# A minibinder against a thioredoxin domain-containing protein

We start with a 68-residue minibinder that lays its third and fourth helices against its target, a thioredoxin domain-containing protein. All structures and binding effects here are computed predictions, not measurements.

Target sequence: MKNIPLIAFLVLLTSSAFSQHIRKVKITEVEEYIKNSDHPLVVNCWATWCAPCIEEIPYFMQTVKKYSDQKVELLLVSLDFTSSYPTKIQELVKRKNFEATFFWLNETNADYFCPKIDPKWDGTLPSTLFVNNNTGYRQFFGRPMTDRQVELEVKKLVGERK

Starting design: SVREELVRLARGIEDPEFRSLIQQIAAKGDYMTLIDAVRLVKAASESDSEEELRLFIHFAQMYLEAVQ

Modelled complex:
């Protein structure tokens, strides 16, 4: 056993160190985060079991990165079940190379939490809220979005009308 | 096939409302809906929570509405 190398020990430590932090939240904490935001915010609701959610997230990441000088934040709020938190979410985020602020919504009552994001939201995934408290811009989409539509909405979010 | 997998998974669902919804999705769903339903059922099978069962049923109802 003396030949179990230091490299194997370091690999185990680095794997743990690469785990993405995913904040456990109630819906009221999401509301507070949105309310207190001083920058443009894109709130995307998703789950690891939702293929169209996973398919569109790169469009948001690419567009938000394009507007990083305007401090646009991508917030990914997972509706995954308790058994998937945090490890299954972390594994998928790593495998897909997702980059965002990550919350996990610890709620089970959709009739309670959906209206707190938007009155039109019935729990459909994916869904996206675009909010800029500095300008008053607020738009909600309870459907998948194309890369072109994401870009158009982020332009409106940061105040680019064209 | 993913349809056959969903049919098999549905037989293991104990709650009759959730099982019935998944069976209807298995009959009517397109390929992507079937993939998502398989993932949903697998995630649900790891839960012992009656409260989470209501959320599973909610999502299954939405998938079924999407294929109608």
């Amino acid at each position: 056993m003396k030949n179990i190398p230091l490299i194997a020990f370091l690999v185990l430590l680095t794997s743990s160190a690469f785990s993405q932090h995913i904040r456990k939240v109630k819906i009221t904490e999401v509301e507070e985060y949105i309310k207190n935001s001083d920058h443009p915010l894109v709130v995307n609701c998703w789950a690891t079991w939702c293929a169209p959610c996973i398919e569109e997230i790169p469009y948001f990441m690419q567009t938000v990165k394009k507007y990083s000088d305007q401090k646009v934040e991508l917030l990914l709020v997972s509706l995954d079940f308790t058994s998937s938190y945090p490890t299954k979410i972390q594994e998928l985020v790593k495998r897909k190379n997702f980059e965002a602020t990550f919350f996990w919504l610890n709620e089970t009552n959709a009739d309670y939490f959906c209206p707190k994001i938007d009155p039109k939201w019935d729990g459909t995934l994916p869904s996206t809220l675009f909010v800029n408290n500095n300008t008053g811009y607020r738009q909600f989409f309870g459907r998948p979005m194309t890369d072109r539509q994401v870009e158009l909405e982020v332009k409106k979010l940061v105040g680019e009308r064209k | 096939s993913v349809r056959e997998e969903l049919v098999r998974l549905a037989r293991g669902i104990e709650d009759p409302e959730f099982r019935s919804l998944i069976q209807q999705i298995a009959a009517k769903g397109d390929y992507m809906t079937l993939i998502d339903a398989v993932r949903l059922v697998k995630a649900a099978s790891e839960s012992d929570s009656e409260e989470e069962l209501r959320l599973f049923i909610h999502f299954a109802q939405m998938y079924l509405e999407a294929v109608q």

Binder helix 3 runs from target Ala51 past Trp49 and Phe81 to Lys88. Helix 4 meets the same aromatic rings and extends across target Thr108, Phe113 and Asp122. Every mutation is in the binder, and each variant is made from, and compared with, the best design so far.

## The contact faces of helices 3 and 4

Q: Binder Leu55 rests against target Phe81, Thr108 and Phe113. Does Leu55Gln weaken or strengthen predicted binding?

A: It weakens it greatly, so Leu55 stays. The variant cannot be placed reliably on the target. Probably a polar amide is a poor partner for these greasy rings.

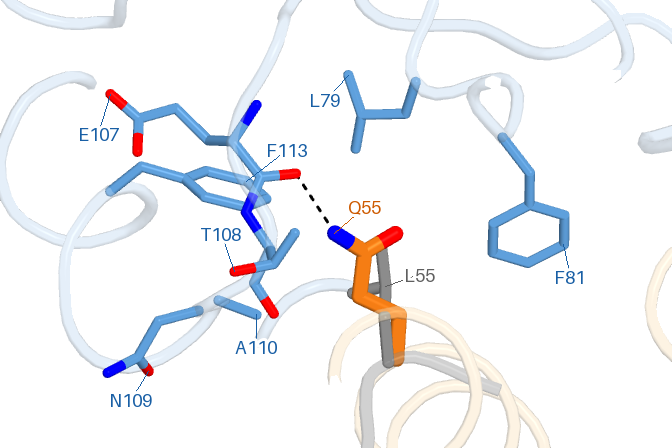
Leu55Gln, with the old side chain in gray, the new one in orange, and target residues including Phe81, Thr108 and Phe113 in blue. In every panel, a dashed line is a polar contact in that particular model; the description keeps to bonds found in a majority of the models.

Q: Binder Asp36 touches target Cys50 and Ala51, hydrogen bonding to the latter's backbone. Asp36Tyr: good idea or bad idea for binding?

A: Bad idea; predicted binding drops sharply, and we leave it behind. No dependable arrangement emerges, perhaps because a large ring cannot fit so near the target backbone.

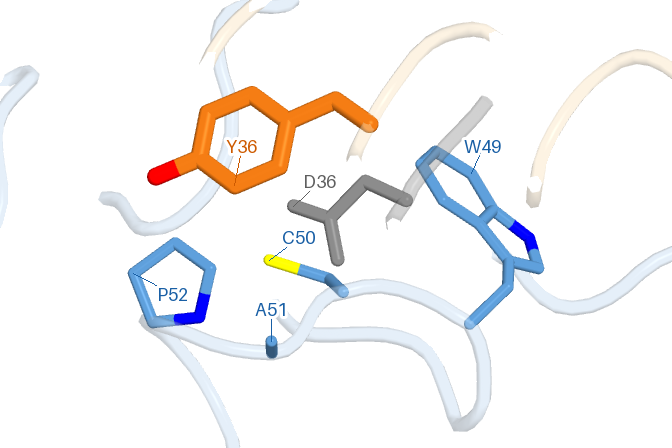
Asp36Tyr beside target Trp49, Cys50, Ala51 and Pro52.

Q: Binder Arg39 lies against target Trp49. What is your verdict on Arg39Val: a help, a hindrance, or neither?

A: A major hindrance in the prediction, so Arg39 stays. The binder's placement becomes uncertain. Short, branched valine likely cannot reach along the tryptophan ring as arginine does.

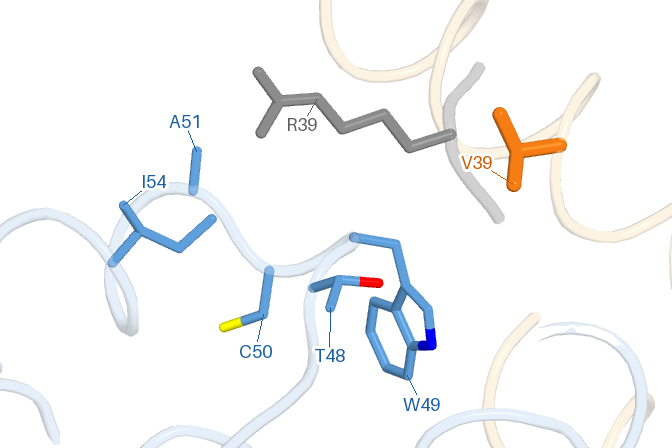
Arg39Val near target Trp49, Ala51 and Ile54.

Q: Binder Glu52 touches target Phe81 and hydrogen bonds to both the side chain and backbone of Thr82. True or false: Glu52His would outperform the best design so far.

A: False, it is predicted to underperform badly and is dropped. There is no trustworthy complex to inspect, but histidine's ring may be unable to reproduce the carboxylate's hydrogen bonds.

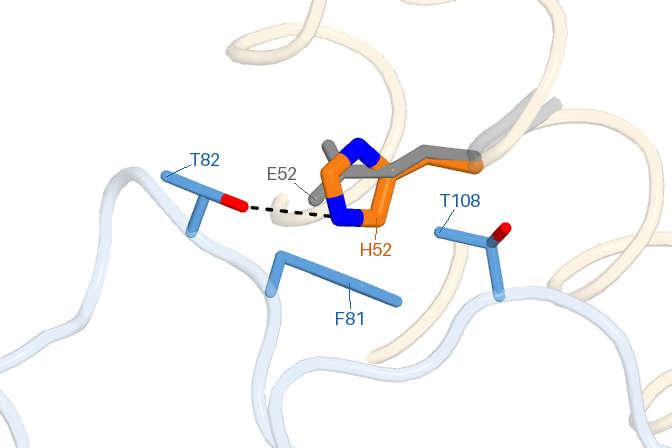
Glu52His with target Phe81, Thr82 and Thr108.

Q: Glu52Asp shortens that same side chain facing target Phe81 and Thr82, keeping its charge. Is predicted binding better, or not?

A: Not. It's far worse, and Glu52 stays. With no convincing fit to the target, we can only infer that charge is insufficient without reach.

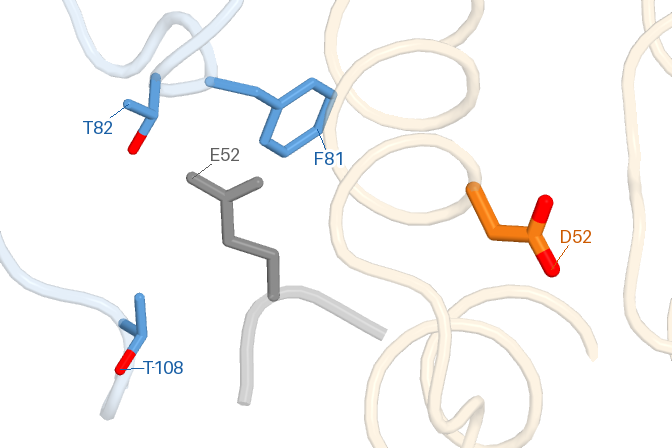
Glu52Asp, laid onto the earlier design's pose, with target Phe81, Thr82 and Thr108.

## Helix 3 beside target Trp49

Q: Binder Leu40 contacts target Trp49 and Phe81. Is predicted binding lower or higher after Leu40Tyr?

A: Neither; it is essentially the same, so we keep leucine. Tyrosine retains Trp49 but leaves Phe81, and its neighbours rearrange. Binder Arg39 shifts from target Trp49 to Ala51, binder Asp36 loses its hydrogen bond, and binder Ala43 leaves Phe81. Meanwhile, binder Glu46 gains contact with target Phe81 and a backbone hydrogen bond to Ser83. The gains and losses may cancel.

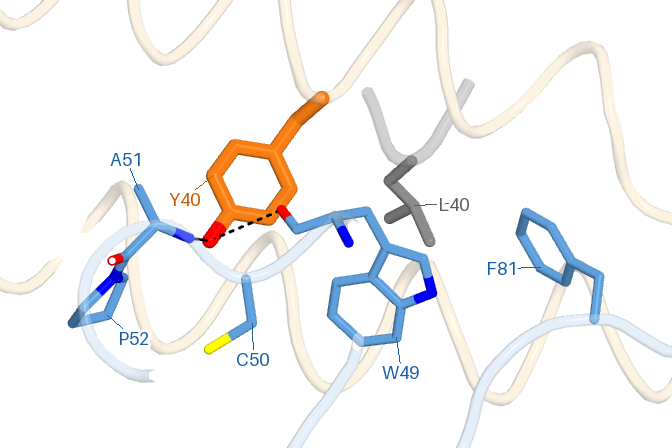
Leu40Tyr with target Trp49, Ala51 and Phe81.

Q: Return to binder Asp36, against target Cys50 and Ala51. Does Asp36Ser weaken or strengthen predicted binding?

A: It strengthens it greatly, making this the best design so far. Serine hydrogen bonds to the backbones of target Trp49 and Ala51, and binder Met32 now meets target Ala51, Pro52 and Glu55. A small, neutral hydroxyl plausibly lets the helix settle where charged aspartate or bulky tyrosine would hold it off.

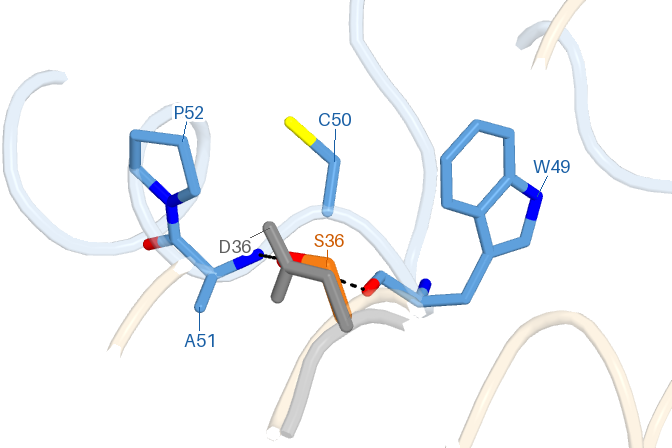
Asp36Ser beside target Trp49, Cys50, Ala51 and Pro52.

## Along helix 4

Q: Binder His58 touches target Ala110 and hydrogen bonds to the backbone of Asp122. His58Asn: good idea or bad idea?

A: Bad idea; predicted binding falls steeply, so His58 stays. The variant finds no clear seat on the target. Asparagine can hydrogen bond too, but may be too short to bridge these sites.

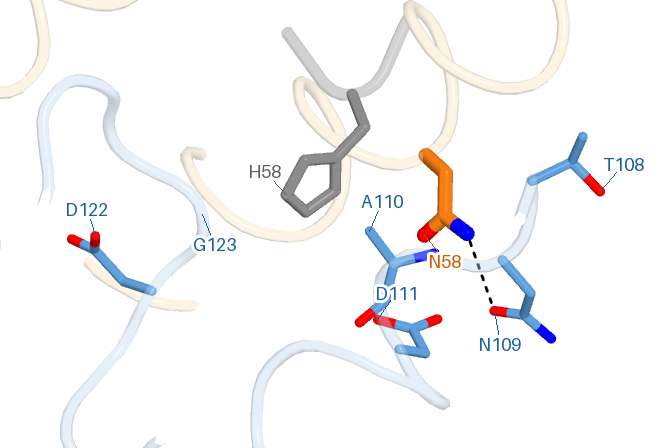
His58Asn near target Ala110, Asp122 and Gly123.

Q: Binder Leu55 still sits among target Phe81, Thr108 and Phe113. Would you call Leu55Val a help, a hindrance, or neither?

A: A severe hindrance to predicted binding, and we keep leucine. The modelled complex is unreliable. Together with glutamine, valine suggests that this position needs both hydrophobicity and length.

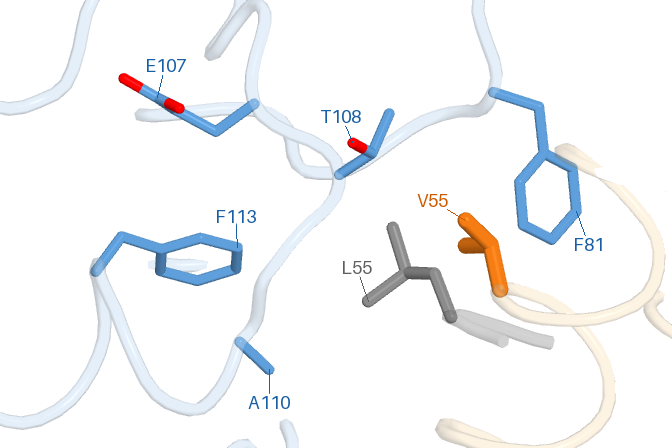
Leu55Val with target Phe81, Thr108 and Phe113.

Q: Binder Gln61 makes no lasting contact with the target. True or false: Gln61Arg would outperform the best design so far.

A: True, it is predicted to bind better, and we carry it forward alongside Ser36. Arginine has no regular target partner either, and binder Ser36 loses its hydrogen bond to target Trp49. The contacts do not explain this gain.

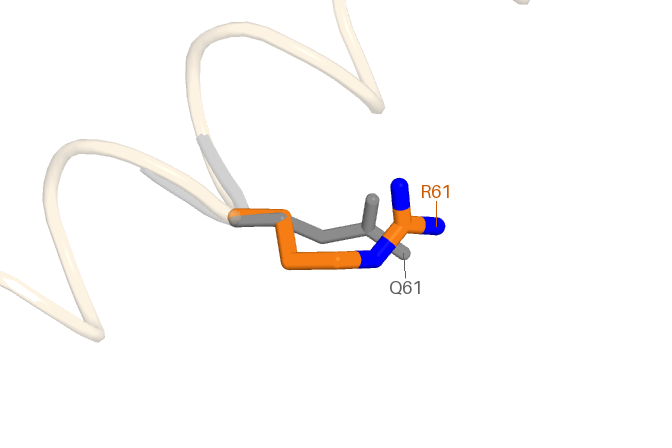
Gln61Arg, with no target residue close enough to be drawn.

## Helix 3 from target Ala51 to Phe81

Q: Binder Met32 lies across target Ala51, Pro52 and Glu55. Is predicted binding better after Met32Asn, or not?

A: Not. It's worse, so Met32 stays. Asparagine keeps Ala51 and hydrogen bonds to Glu55 but loses Pro52, while binder Ser36 regains its bond to target Trp49. The added hydrogen bonds apparently cannot replace methionine's broad nonpolar contact.

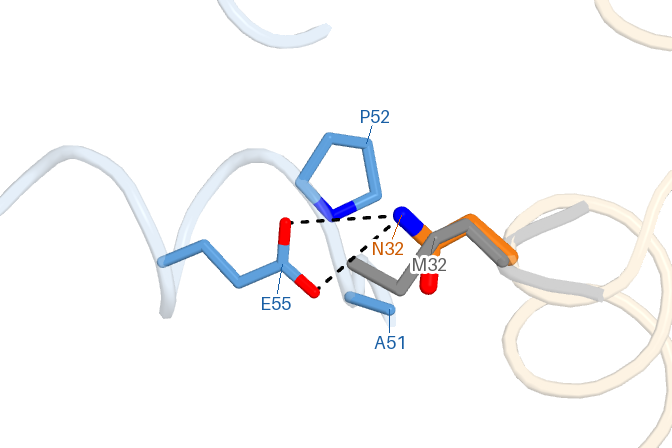
Met32Asn with target Ala51, Pro52 and Glu55.

Q: Consider binder Arg39 against target Trp49 again. Is predicted binding lower or higher after Arg39Leu?

A: Lower, and we retain arginine. Leucine still touches Trp49, but binder Glu46 loses a hydrogen bond to target Ser83, and binder Phe59 and Met62 part from target Leu125 and Thr124, respectively. Both leucine and valine lack arginine's length and positive charge, either of which may suit the tryptophan ring.

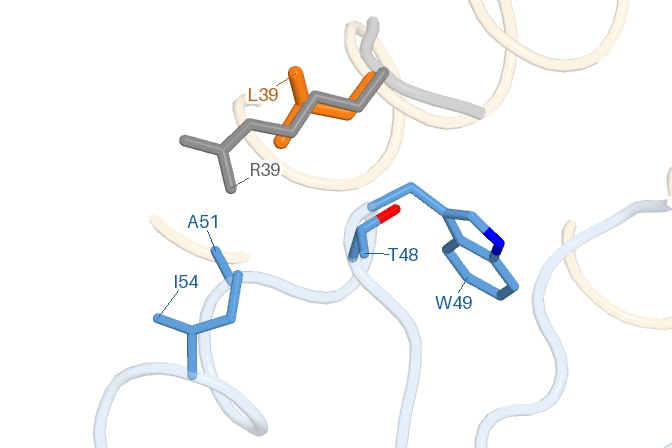
Arg39Leu near target Thr48, Trp49, Ala51 and Ile54.

Q: Binder Ala43 sits against target Phe81. Does Ala43Tyr weaken or strengthen predicted binding?

A: It weakens it dramatically, so Ala43 stays. No credible docking results. A space that suits a methyl group probably cannot take a whole ring.

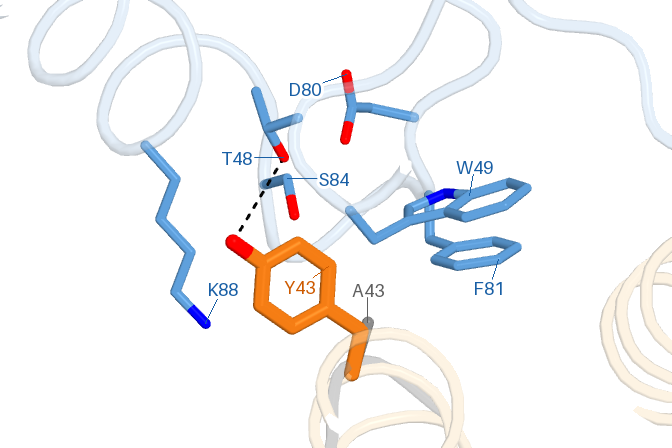
Ala43Tyr with target Trp49, Phe81 and Lys88.

## Around target Phe81 and Asp122

Q: Binder Glu52 meets target Phe81 and hydrogen bonds to Thr82. Glu52Gln: good idea or bad idea?

A: Bad idea; predicted binding drops a long way, and glutamate stays. Glutamine touches target Phe81 and Thr108 and bonds to the Thr82 side chain, but misses its backbone. Binder Glu46, Leu55 and Met62 also lose target Ser83, Thr108 and Thr124, respectively. Taken with histidine and aspartate, this suggests the site needs a carboxylate at glutamate's length.

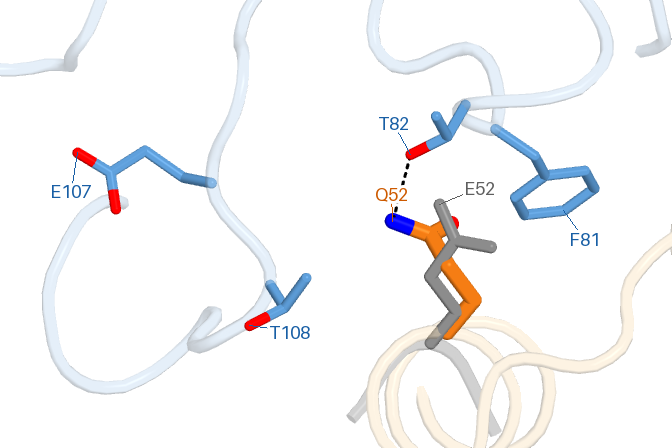
Glu52Gln with target Phe81, Thr82, Glu107 and Thr108.

Q: Binder Phe56 leans on target Phe81. Your verdict on Phe56Ala: a help, a hindrance, or neither?

A: A help to predicted binding, and it joins Ser36 and Arg61 in the best design so far. Alanine still touches Phe81, and the unchanged contacts offer no explanation. Removing the ring might relieve crowding, and alanine also favors a helix.

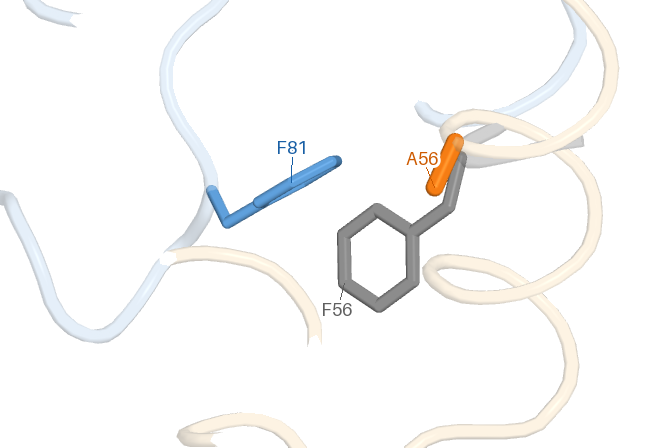
Phe56Ala beside target Phe81.

Q: Binder Met62 contacts target Asp122 and Thr124. True or false: Met62Lys would outperform the best design so far.

A: False, the two are predicted to roughly tie, so Met62 stays. Lysine keeps Asp122 and forms a salt bridge with it, but loses Thr124. The new charge pair may only repay that loss and the cost of shedding water.

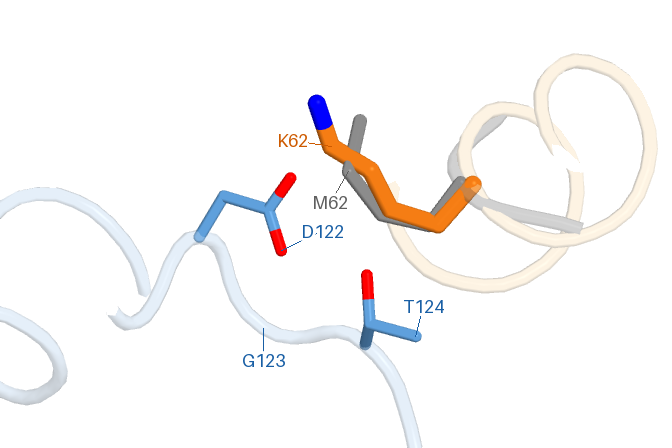
Met62Lys with target Asp122, Gly123 and Thr124.

Q: Binder Leu40 spans target Trp49 and Phe81. Is predicted binding better after Leu40Val, or not?

A: Not. It's worse, and leucine remains. Valine touches both rings, so its partners alone do not tell us why. Since tyrosine is tolerated here, valine may simply fill too little space.

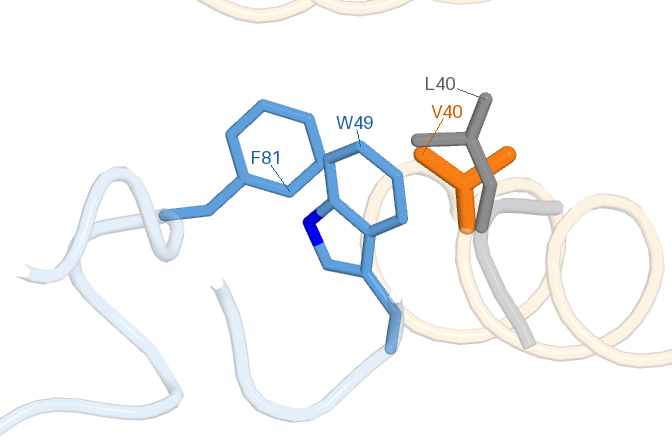
Leu40Val with target Trp49 and Phe81.

Q: Binder Ala44 only grazes target Phe81. Is predicted binding lower or higher after Ala44Leu?

A: Neither; it is about the same, and Ala44 stays. Leucine makes firm contact with Phe81, but binder Ala56 and Phe59 lose theirs. The larger side chain seems merely to displace its neighbours.

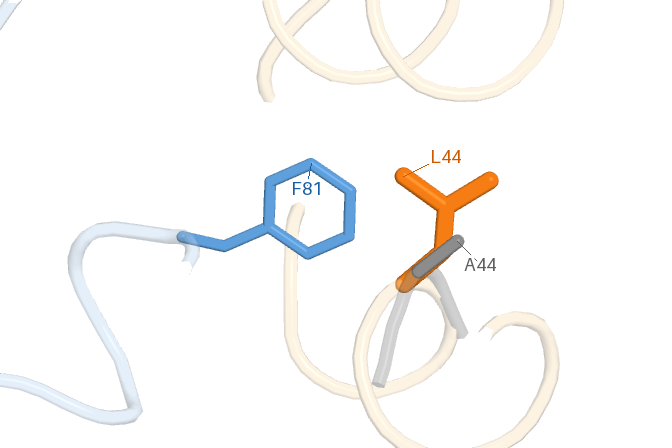
Ala44Leu beside target Phe81.

## The whole interface

The best design overall carries Asp36Ser + Phe56Ala + Gln61Arg and is predicted to bind far better than the start.

Final design: SVREELVRLARGIEDPEFRSLIQQIAAKGDYMTLISAVRLVKAASESDSEEELRLAIHFARMYLEAVQ

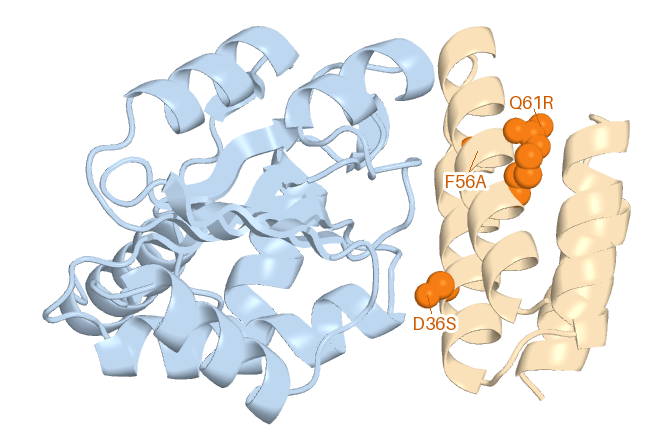
The final complex, with the target in pale blue, the binder in pale orange, and the side chains changed by Asp36Ser + Phe56Ala + Gln61Arg as orange spheres.

So what does this target want? The predictions favor a closely fitted hydrophobic cover for target Trp49 and Phe81. Binder Leu40 and Phe59 touch both rings, Leu55 links Phe81 to target Phe113, and Arg39 and Tyr63 lie against Trp49, although Phe59 and Tyr63 are untested. Around this core, small binder side chains are favored: serine at 36, against the target backbone, and alanine at 43 and 56.

The favored polar contacts are precise: binder Glu52 reaching target Thr82, and binder His58 reaching the backbone of target Asp122. Methionine is preferred at binder position 32, and arginine at 61 for reasons the contacts leave open.

In the binder, the predictions argue against valine at 39, 40 or 55, leucine at 39, tyrosine at 36 or 43, the amides tried at 32, 55 and 58, and any of the tested replacements for Glu52. An added salt bridge at 62 or extra bulk at 44 brings no expected gain, so weigh every new contact against what it displaces.